The target is a DUF1311 domain-containing protein from Gammaproteobacteria.

Target sequence: MKKLLGLATLLLSFASHAAFVHPLDFDGSEAQKTEVIDYIKDRVYQDYCDSGLDMCQPTTLRMMEKQNLSAFKALTTAKNRAVLDNVIATYCDSALDMCTYANLDMMYRQNVKASNETLSW

Starting nanobody, numbered sequentially along the chain: ELQLVESGGGLVQAGGSLTVSCAASGRTLSEFFMGWSRQAPGKERELVAVIDPEDNITYADTVKGRFTISRDNAKNTLYLQMNSLKPEDTAMYYCAARDLRDRYNKYWGQGTQVTVSG

Backbone model:
């Protein structure tokens, strides 16, 4: 009687989604490439199929997956790790649910640009 | 409150060109992922082009090389230039904006009809 309840809880605990891969810790292995692709697919599906937007067309999903993969590849060449880490902490650890590579690449580029600017009269 | 108004649709012959525009008011386009979607009769809407606040652009494969999305922040206007039009490009074209994590984060215009004959 008591063991059956614990087993059902454990089965739900083993349901998993692909984990976020930090672009600057990407090792180029096939395992990490798969993890990146699966994370992107999960997020795009959530954004266009599970959100109630009625936009769950394969052409839309492939388009947005390509956008996010391109963003990931760009972030693997980021030169300012401190800026990137702050962007990730802001958008991946917040209740805003903005942890997509497309969002992170956009915010990284904006913050790098701003970090090179100086206020003047 | 972002408001979007499309214009510039019409009838064009296959192989022709057309530019549609989306005028925005209430907020600036530079704060949004902007895009064009289209809906043909009997189909769901599909995205055809997206531009982010840093001008990164993504196209659907069906329009790549023929369509060009662009944004004029001074006029607060989004454009879609469509070249080499085909009958299958016939659809209602909608300007869309996505506010990045607002539960109600899509803004749509009323659409502009593009009809490609021939």
């Amino acid at each position: 009687m008591k063991k059956l309840l614990g087993l059902a809880t454990l089965l739900l605990s083993f349901a998993s989604h692909a984990a976020f891969v930090h672009p600057l810790d990407f090792d180029g292995s096939e395992a990490q490439k798969t993890e990146v692709i699966d994370y992107i697919k999960d997020r795009v599906y959530q954004d266009y199929c599970d959100s109630g937007l009625d936009m769950c067309q394969p052409t839309t999903l492939r388009m947005m997956e390509k956008q996010n993969l391109s963003a990931f590849k760009a972030l693997t060449t980021a030169k300012n790790r401190a800026v990137l880490d702050n962007v990730i902490a802001t958008y991946c650890d917040s209740a805003l649910d903005m942890c997509t590579y497309a969002n992170l690449d956009m915010m990284y580029r904006q913050n790098v640009k701003a970090s090179n600017e100086t206020l003047s009269w | 409150e972002l408001q979007l108004v499309e214009s510039g649709g019409g009838l064009v012959q296959a192989g022709g060109s057309l530019t549609v525009s989306c005028a925005a008011s209430g907020r600036t386009l530079s704060e949004f992922f902007m895009g064009w979607s289209r809906q043909a009769p009997g189909k769901e809407r599909e995205l055809v082009a997206v531009i982010d606040p840093e001008d990164n652009i993504t196209y659907a494969d069906t329009v790549k090389g023929r369509f060009t999305i662009s944004r004029d922040n001074a006029k607060n206007t989004l454009y879609l230039q469509m070249n080499s039009l085909k009958p299958e490009d016939t659809a209602m074209y909608y300007c869309a904006a996505r506010d990045l994590r607002d539960r109600y984060n899509k803004y749509w215009g009323q659409g502009t009809q593009v009809t490609v004959s021939g």

All structures and changes in binding described here are computed predictions, not measurements.

What happens when the binder takes F33S in CDR1 and E54Y in CDR2? The variant ranks lower than the start. Phe33 lay against target Ala102 and Met106, while Glu54 touched target Arg109 and hydrogen-bonded to Gln110. The variant cannot be placed reliably on the target, and this round does not separate the substitutions.

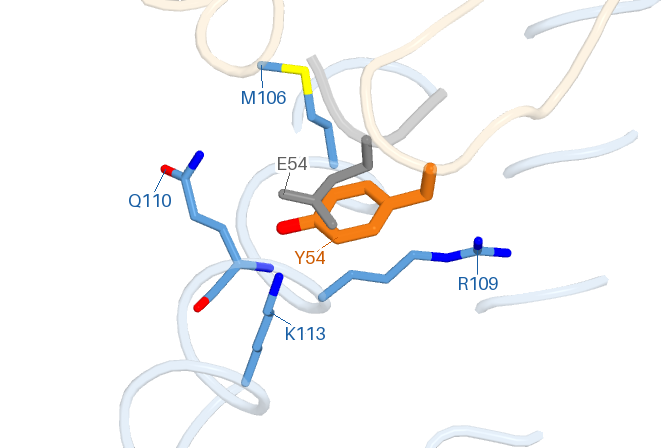
E54Y near target Arg109 and Gln110, with the old side chain gray, the new one orange and target residues blue. Here and below, any dashes link polar atoms that lie close in one sampled model; the description keeps to bonds found in a majority of the models.

How does E54Y fare alone? It ranks far lower, again without a dependable pose. A bulky, neutral ring probably suits the polar surroundings of target Arg109 and Gln110 less well than glutamate. The contacts do not explain why the double substitution loses less.

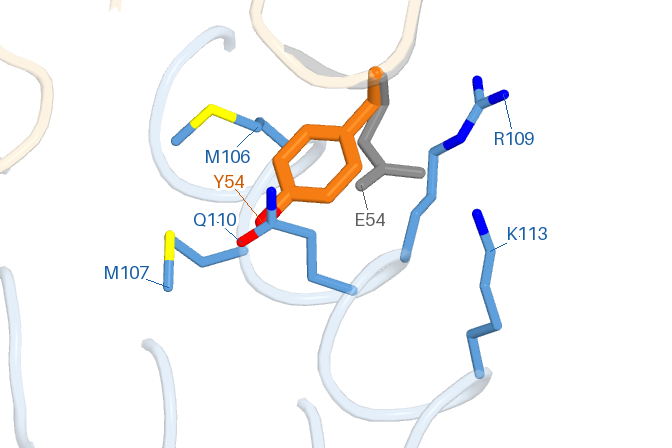
E54Y overlaid on the earlier pose, near target Arg109, Gln110 and Lys113.

What does T58D do in CDR2? It is predicted to impair binding severely, so the start remains the parent sequence. Thr58 rested against target Met63 and Gln67. The new arrangement is uncertain, but trading a methyl group for a charge beside methionine is plausibly costly.

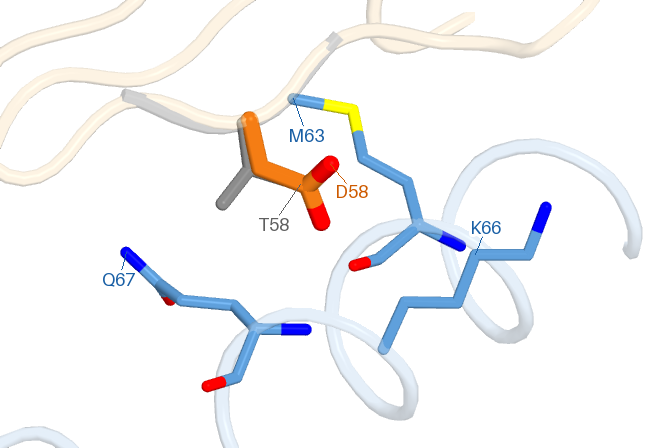
T58D overlaid on the earlier pose, near target Met63 and Gln67.

What follows from F33W in CDR1? The design ranks higher and becomes the parent sequence. Where phenylalanine met target Ala102 and Met106, tryptophan meets Ala102 and Gln67 and hydrogen-bonds to Asn103. Its broader ring and NH donor may both help. Binder Arg103 also gains a hydrogen bond to the backbone of target Asp97.

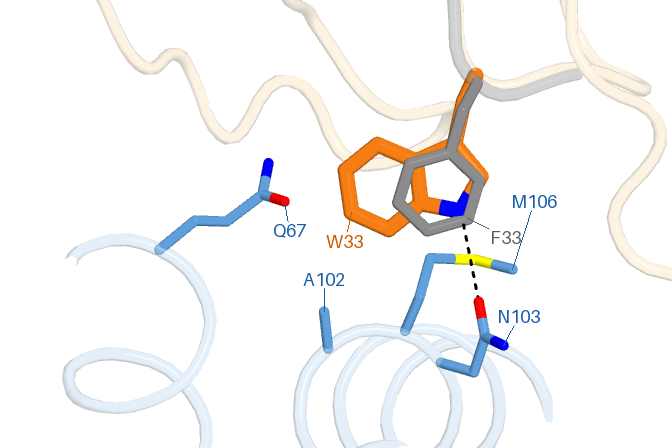
F33W among target Gln67, Ala102, Asn103 and Met106.

How does CDR2 respond to E54V with T58V? The pair ranks far lower, with no trustworthy pose. In the parent sequence, Glu54 forms a salt bridge with target Lys113, and Thr58 contacts target Met63 and Gln67. Valine offers neither charge nor hydroxyl, and either loss could matter.

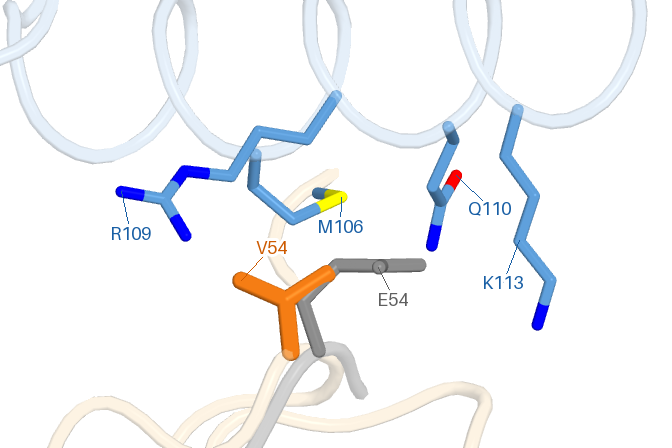
E54V beside target Arg109, Gln110 and Lys113.

What about W33D in CDR1 with N56Y in CDR2? Together they are predicted to impair binding greatly, and their placement is unresolved. Trp33 engaged target Gln67, Ala102 and Asn103, whereas Asn56 only grazed target Asp105 and Arg109. Losing the ring seems the likelier cause, though it is not isolated.

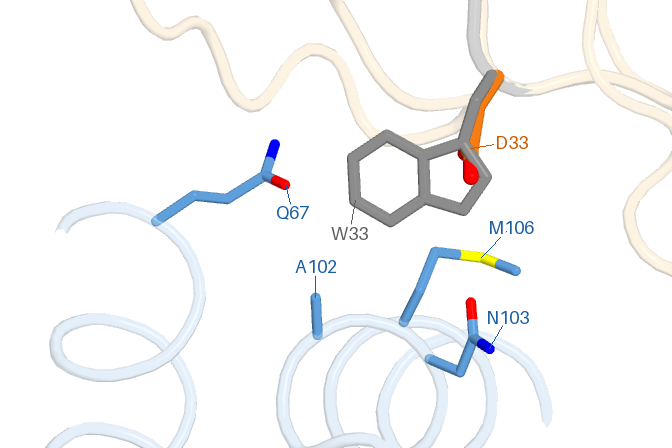
W33D overlaid on the earlier pose, near target Gln67, Ala102 and Asn103.

Where does R101Y in CDR3 leave the design? It ranks higher, and the substitution is carried forward. Arginine merely brushed target Leu96 and Met98, but tyrosine settles against target Tyr91 and Met107. An aromatic ring appears to suit this largely nonpolar patch, even though binder Arg103 loses its hydrogen bond to target Asp97.

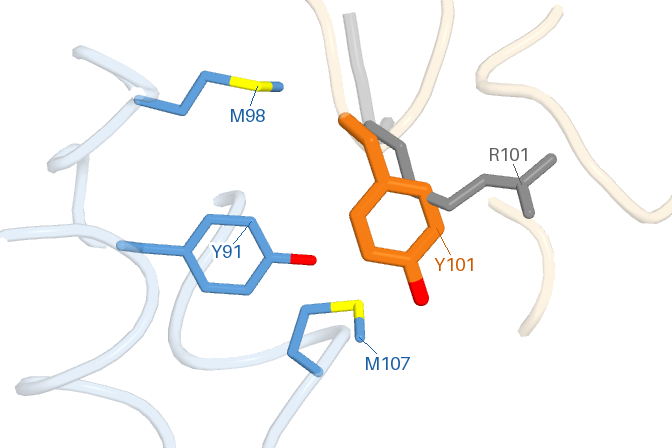
R101Y with target Tyr91, Met98 and Met107.

What comes of combining W33L in CDR1 with D102G in CDR3? This round ranks far lower and yields no reliable complex. Leucine cannot reproduce tryptophan's hydrogen bond to target Asn103 and probably covers Ala102 and Met106 less well. Binder Asp102 hardly reached target Met98, but glycine could loosen the loop, so both may contribute.

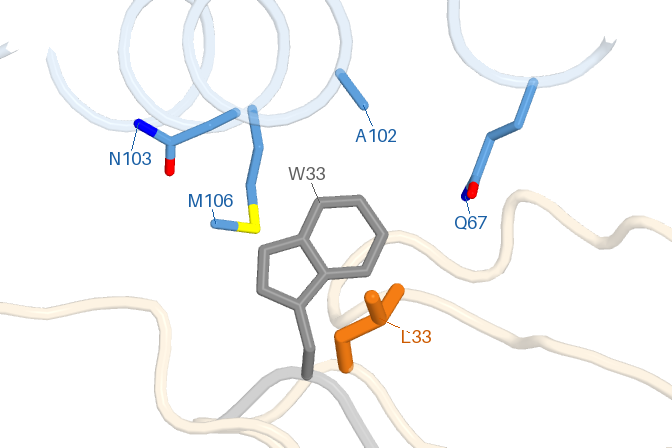
W33L near target Ala102, Asn103 and Met106.

How do D52E in CDR2 and K106F in CDR3 compare with the parent sequence? They rank lower, and the binder shifts. Asp52 leaned on target Met106, while Glu52 only skims target Met64 and Asn103. Phe106 keeps lysine's contact with target Leu53 and adds Gly52. CDR2 finds new contacts elsewhere, but Trp33 loses target Gln67, Ala102 and Asn103, which may outweigh those gains.

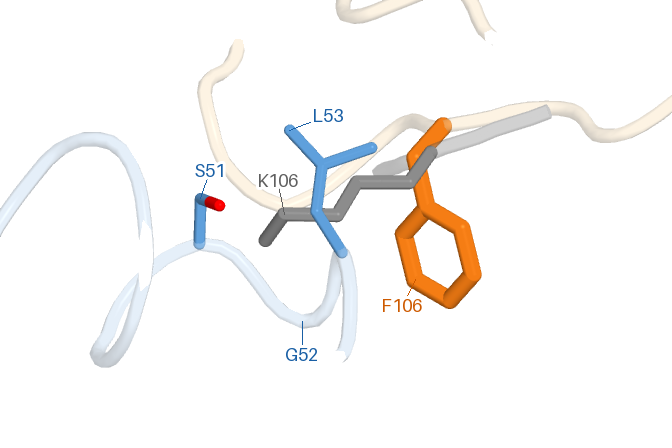
K106F near target Gly52 and Leu53, with the old binder overlaid on the new pose.

What is the effect of T58N in CDR2 plus D99N in CDR3? Predicted binding is greatly impaired, and no clear pose emerges. Thr58 touched target Met63 and hydrogen-bonded to Gln67, while Asp99 scarcely met target Met98. That makes the threonine the more plausible loss.

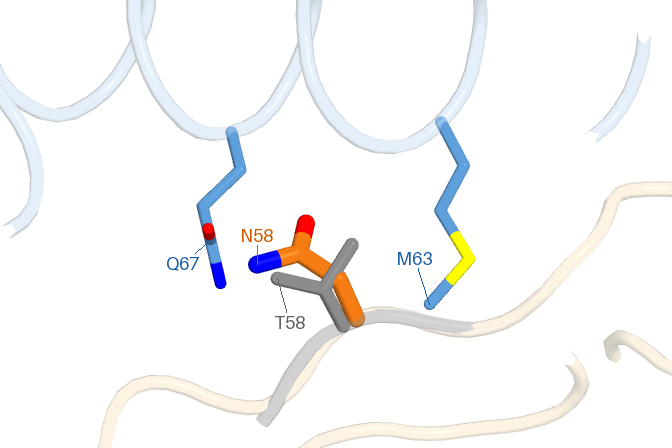
T58N overlaid on the earlier pose, beside target Met63 and Gln67.

And N56S in CDR2 with R103K in CDR3? The pair is predicted to improve binding and joins the parent sequence. Ser56, like asparagine, only grazes target Arg109. Lys103 keeps the salt bridge to target Asp47, trades the one to Asp97 for a backbone hydrogen bond, and contacts Met98. It still lies near the like charge of target Arg43. Neither substitution can be credited alone.

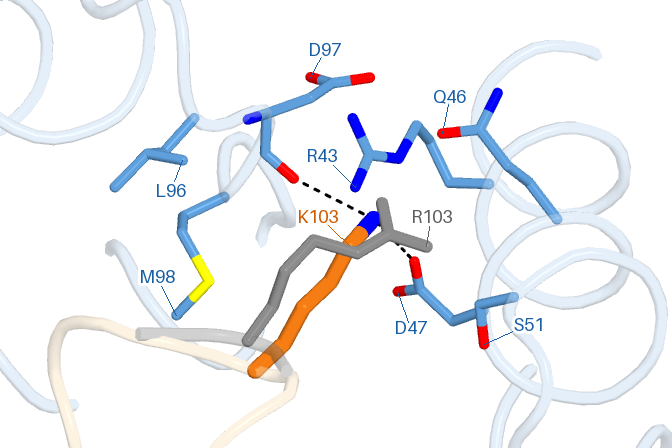
R103K among target Arg43, Asp47, Asp97 and Met98.

How does W33I fare in CDR1? It ranks far lower, leaving the binder's position uncertain. Tryptophan spanned target Gln67, Ala102 and Met106 and hydrogen-bonded to Asn103. This single substitution suggests that hydrophobicity is not enough here and that a broad, flat ring matters.

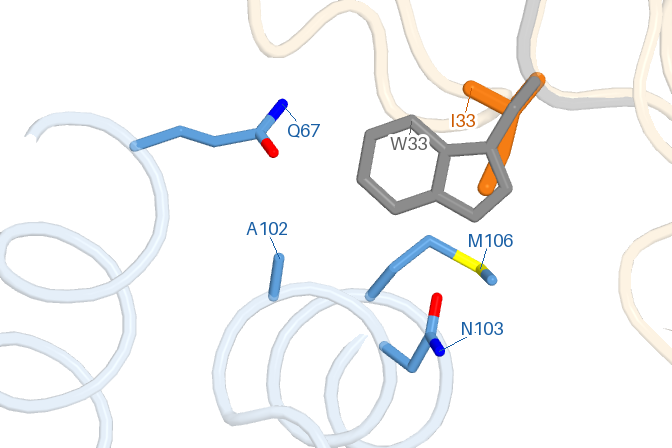
W33I overlaid on the earlier pose, near target Gln67, Ala102, Asn103 and Met106.

What does D52E do by itself in CDR2? A large impairment of binding is predicted, without a credible pose. In the current parent sequence, Asp52 lies against target Met106 and forms a salt bridge with Arg109. Glutamate keeps the charge, so its extra length is the likely problem.

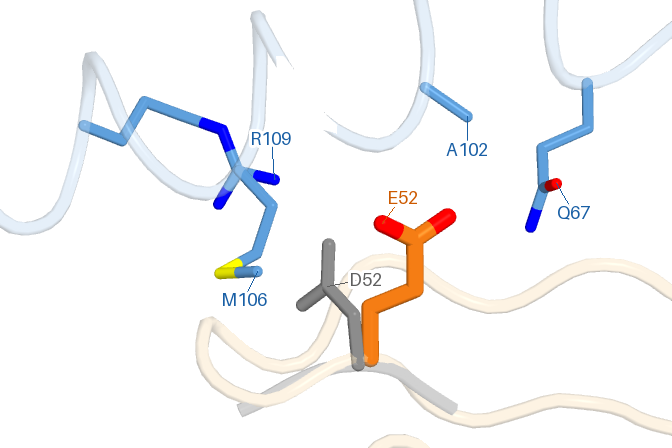
D52E overlaid on the earlier pose, near target Met106 and Arg109.

What happens with D99N and N105F, both in CDR3? The variant ranks higher and becomes the parent sequence. Asn99 gives up a faint contact with target Met98, while Phe105 brushes target Tyr48 and Leu53, where asparagine had no lasting partner. Elsewhere, binder Glu46, Tyr101 and Lys103 gain packing against target Gln57, Leu96 and Asp97, respectively. However, Trp33 loses target Gln67 and Asn103, and Tyr101 loses target Met107. These mixed changes do not clearly explain the gain or assign it to either substitution.

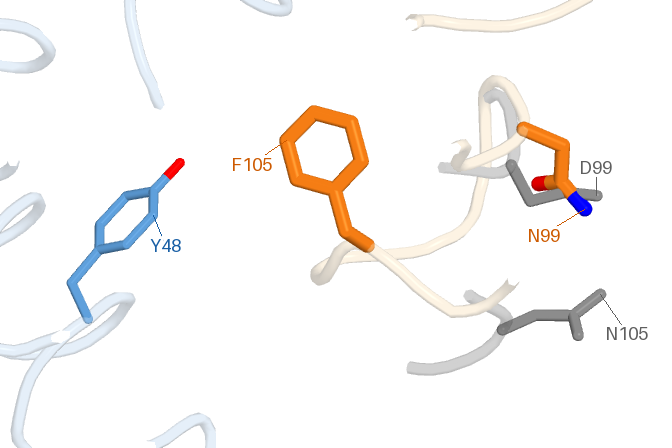
N105F and D99N with target Tyr48, the old binder overlaid on the new pose.

Where does D52Y in CDR2 place the design? It ranks far lower. Tyrosine keeps contact with target Met106 and hydrogen-bonds to Gln67, but the salt bridge to Arg109 disappears. Binder Thr58, Tyr101 and Lys103 also lose packing. Taken with D52E, this suggests that the site favors both a negative charge and a short side chain.

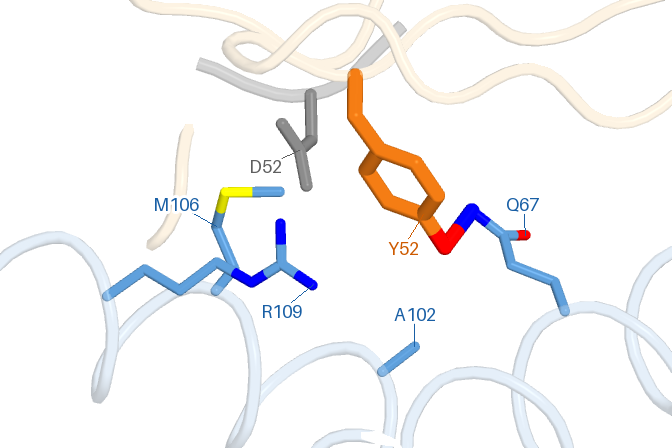
D52Y among target Gln67, Met106 and Arg109.

What if W33F returns phenylalanine to CDR1? It is predicted to impair binding. The smaller ring keeps target Met106 but loses Ala102. Tryptophan has no hydrogen bond to target Asn103 in this parent sequence, so its advantage probably owes something to surface area.

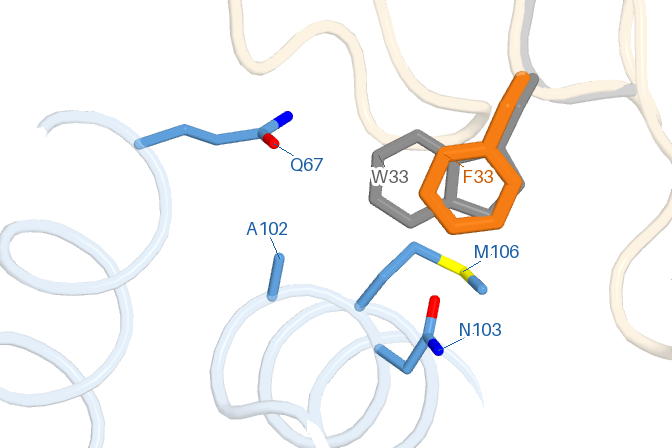
W33F beside target Ala102 and Met106.

How do T58S in CDR2 and Y104S in CDR3 perform together? They rank lower. Ser58 hydrogen-bonds to target Gln67 but lacks threonine's contact with Met63. Tyr104 covered target Asp47, Ser51 and Leu53, of which serine retains only Leu53. Binder Leu47 also loses target Met64, and Leu100 its backbone hydrogen bond to target Tyr91. Reduced packing at either substituted site could be responsible.

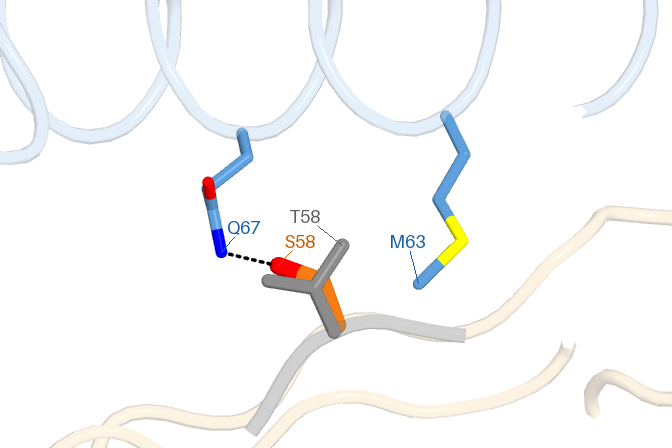
T58S beside target Met63 and Gln67.

What does V50E bring to CDR2? The design ranks far lower. Valine sat against target Met63, while glutamate contacts Met63 and Met64 and hydrogen-bonds to Gln67. Burying a charge beside methionines probably costs more than that bond returns. CDR3 contacts change too, with Lys103 gaining a salt bridge to target Asp47 but losing packing against Asp97 and Met98.

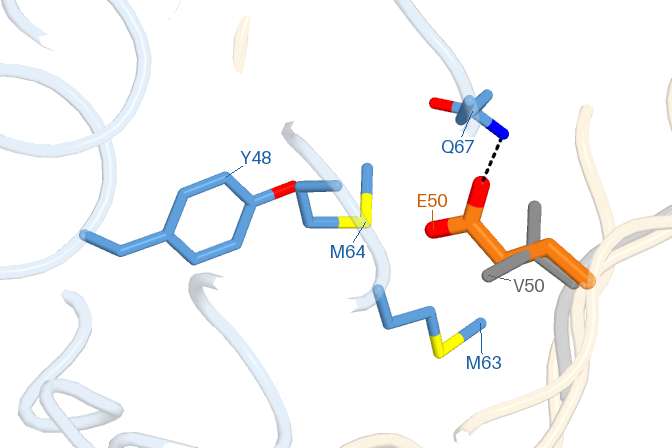
V50E among target Met63, Met64 and Gln67.

The best design overall carries F33W, N56S, D99N, R101Y, R103K and N105F. It ranks far higher than the start, and its interface is predicted with confidence.

Final sequence: ELQLVESGGGLVQAGGSLTVSCAASGRTLSEFWMGWSRQAPGKERELVAVIDPEDSITYADTVKGRFTISRDNAKNTLYLQMNSLKPEDTAMYYCAARNLYDKYFKYWGQGTQVTVSG

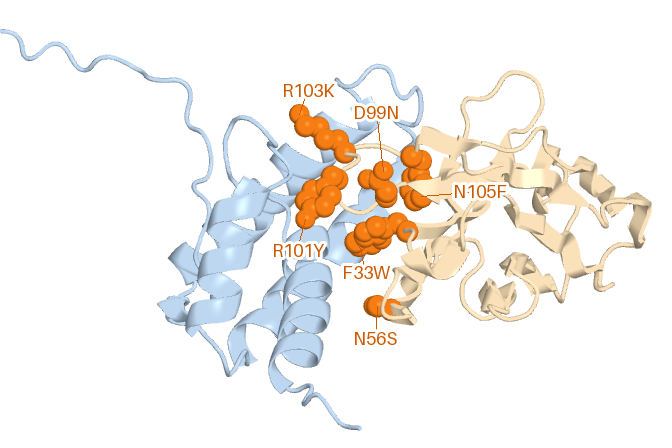
The final complex, with the target pale blue, the binder pale orange and side chains that differ from the start as orange spheres.

The predictions favor aromatic side chains on this target's nonpolar patches: tryptophan at binder position 33 against target Ala102 and Met106, and tyrosine at 101 against target Tyr91 and Leu96. In CDR2, they favor a short acidic Asp52 and an acidic Glu54, paired with target Arg109 and Lys113, and compact, uncharged Val50 and Thr58 beside target Met63. Ser56, Asn99, Lys103 and Phe105 are supported only in pairs, and the evidence for keeping Tyr104 also comes from a paired substitution.

The modelled interface also rests on positions never varied. Framework Leu47 contacts target Tyr48, Met55, Thr60, Met63 and Met64, binder Trp108 meets target Met55, binder Asp61 pairs with target Lys66, and binder Leu100 lies against target Met106 and Met107. The predictions argue against smaller or nonaromatic residues at binder position 33, negative charge at 50 or 58, larger side chains at 52, and giving up the acid at 54.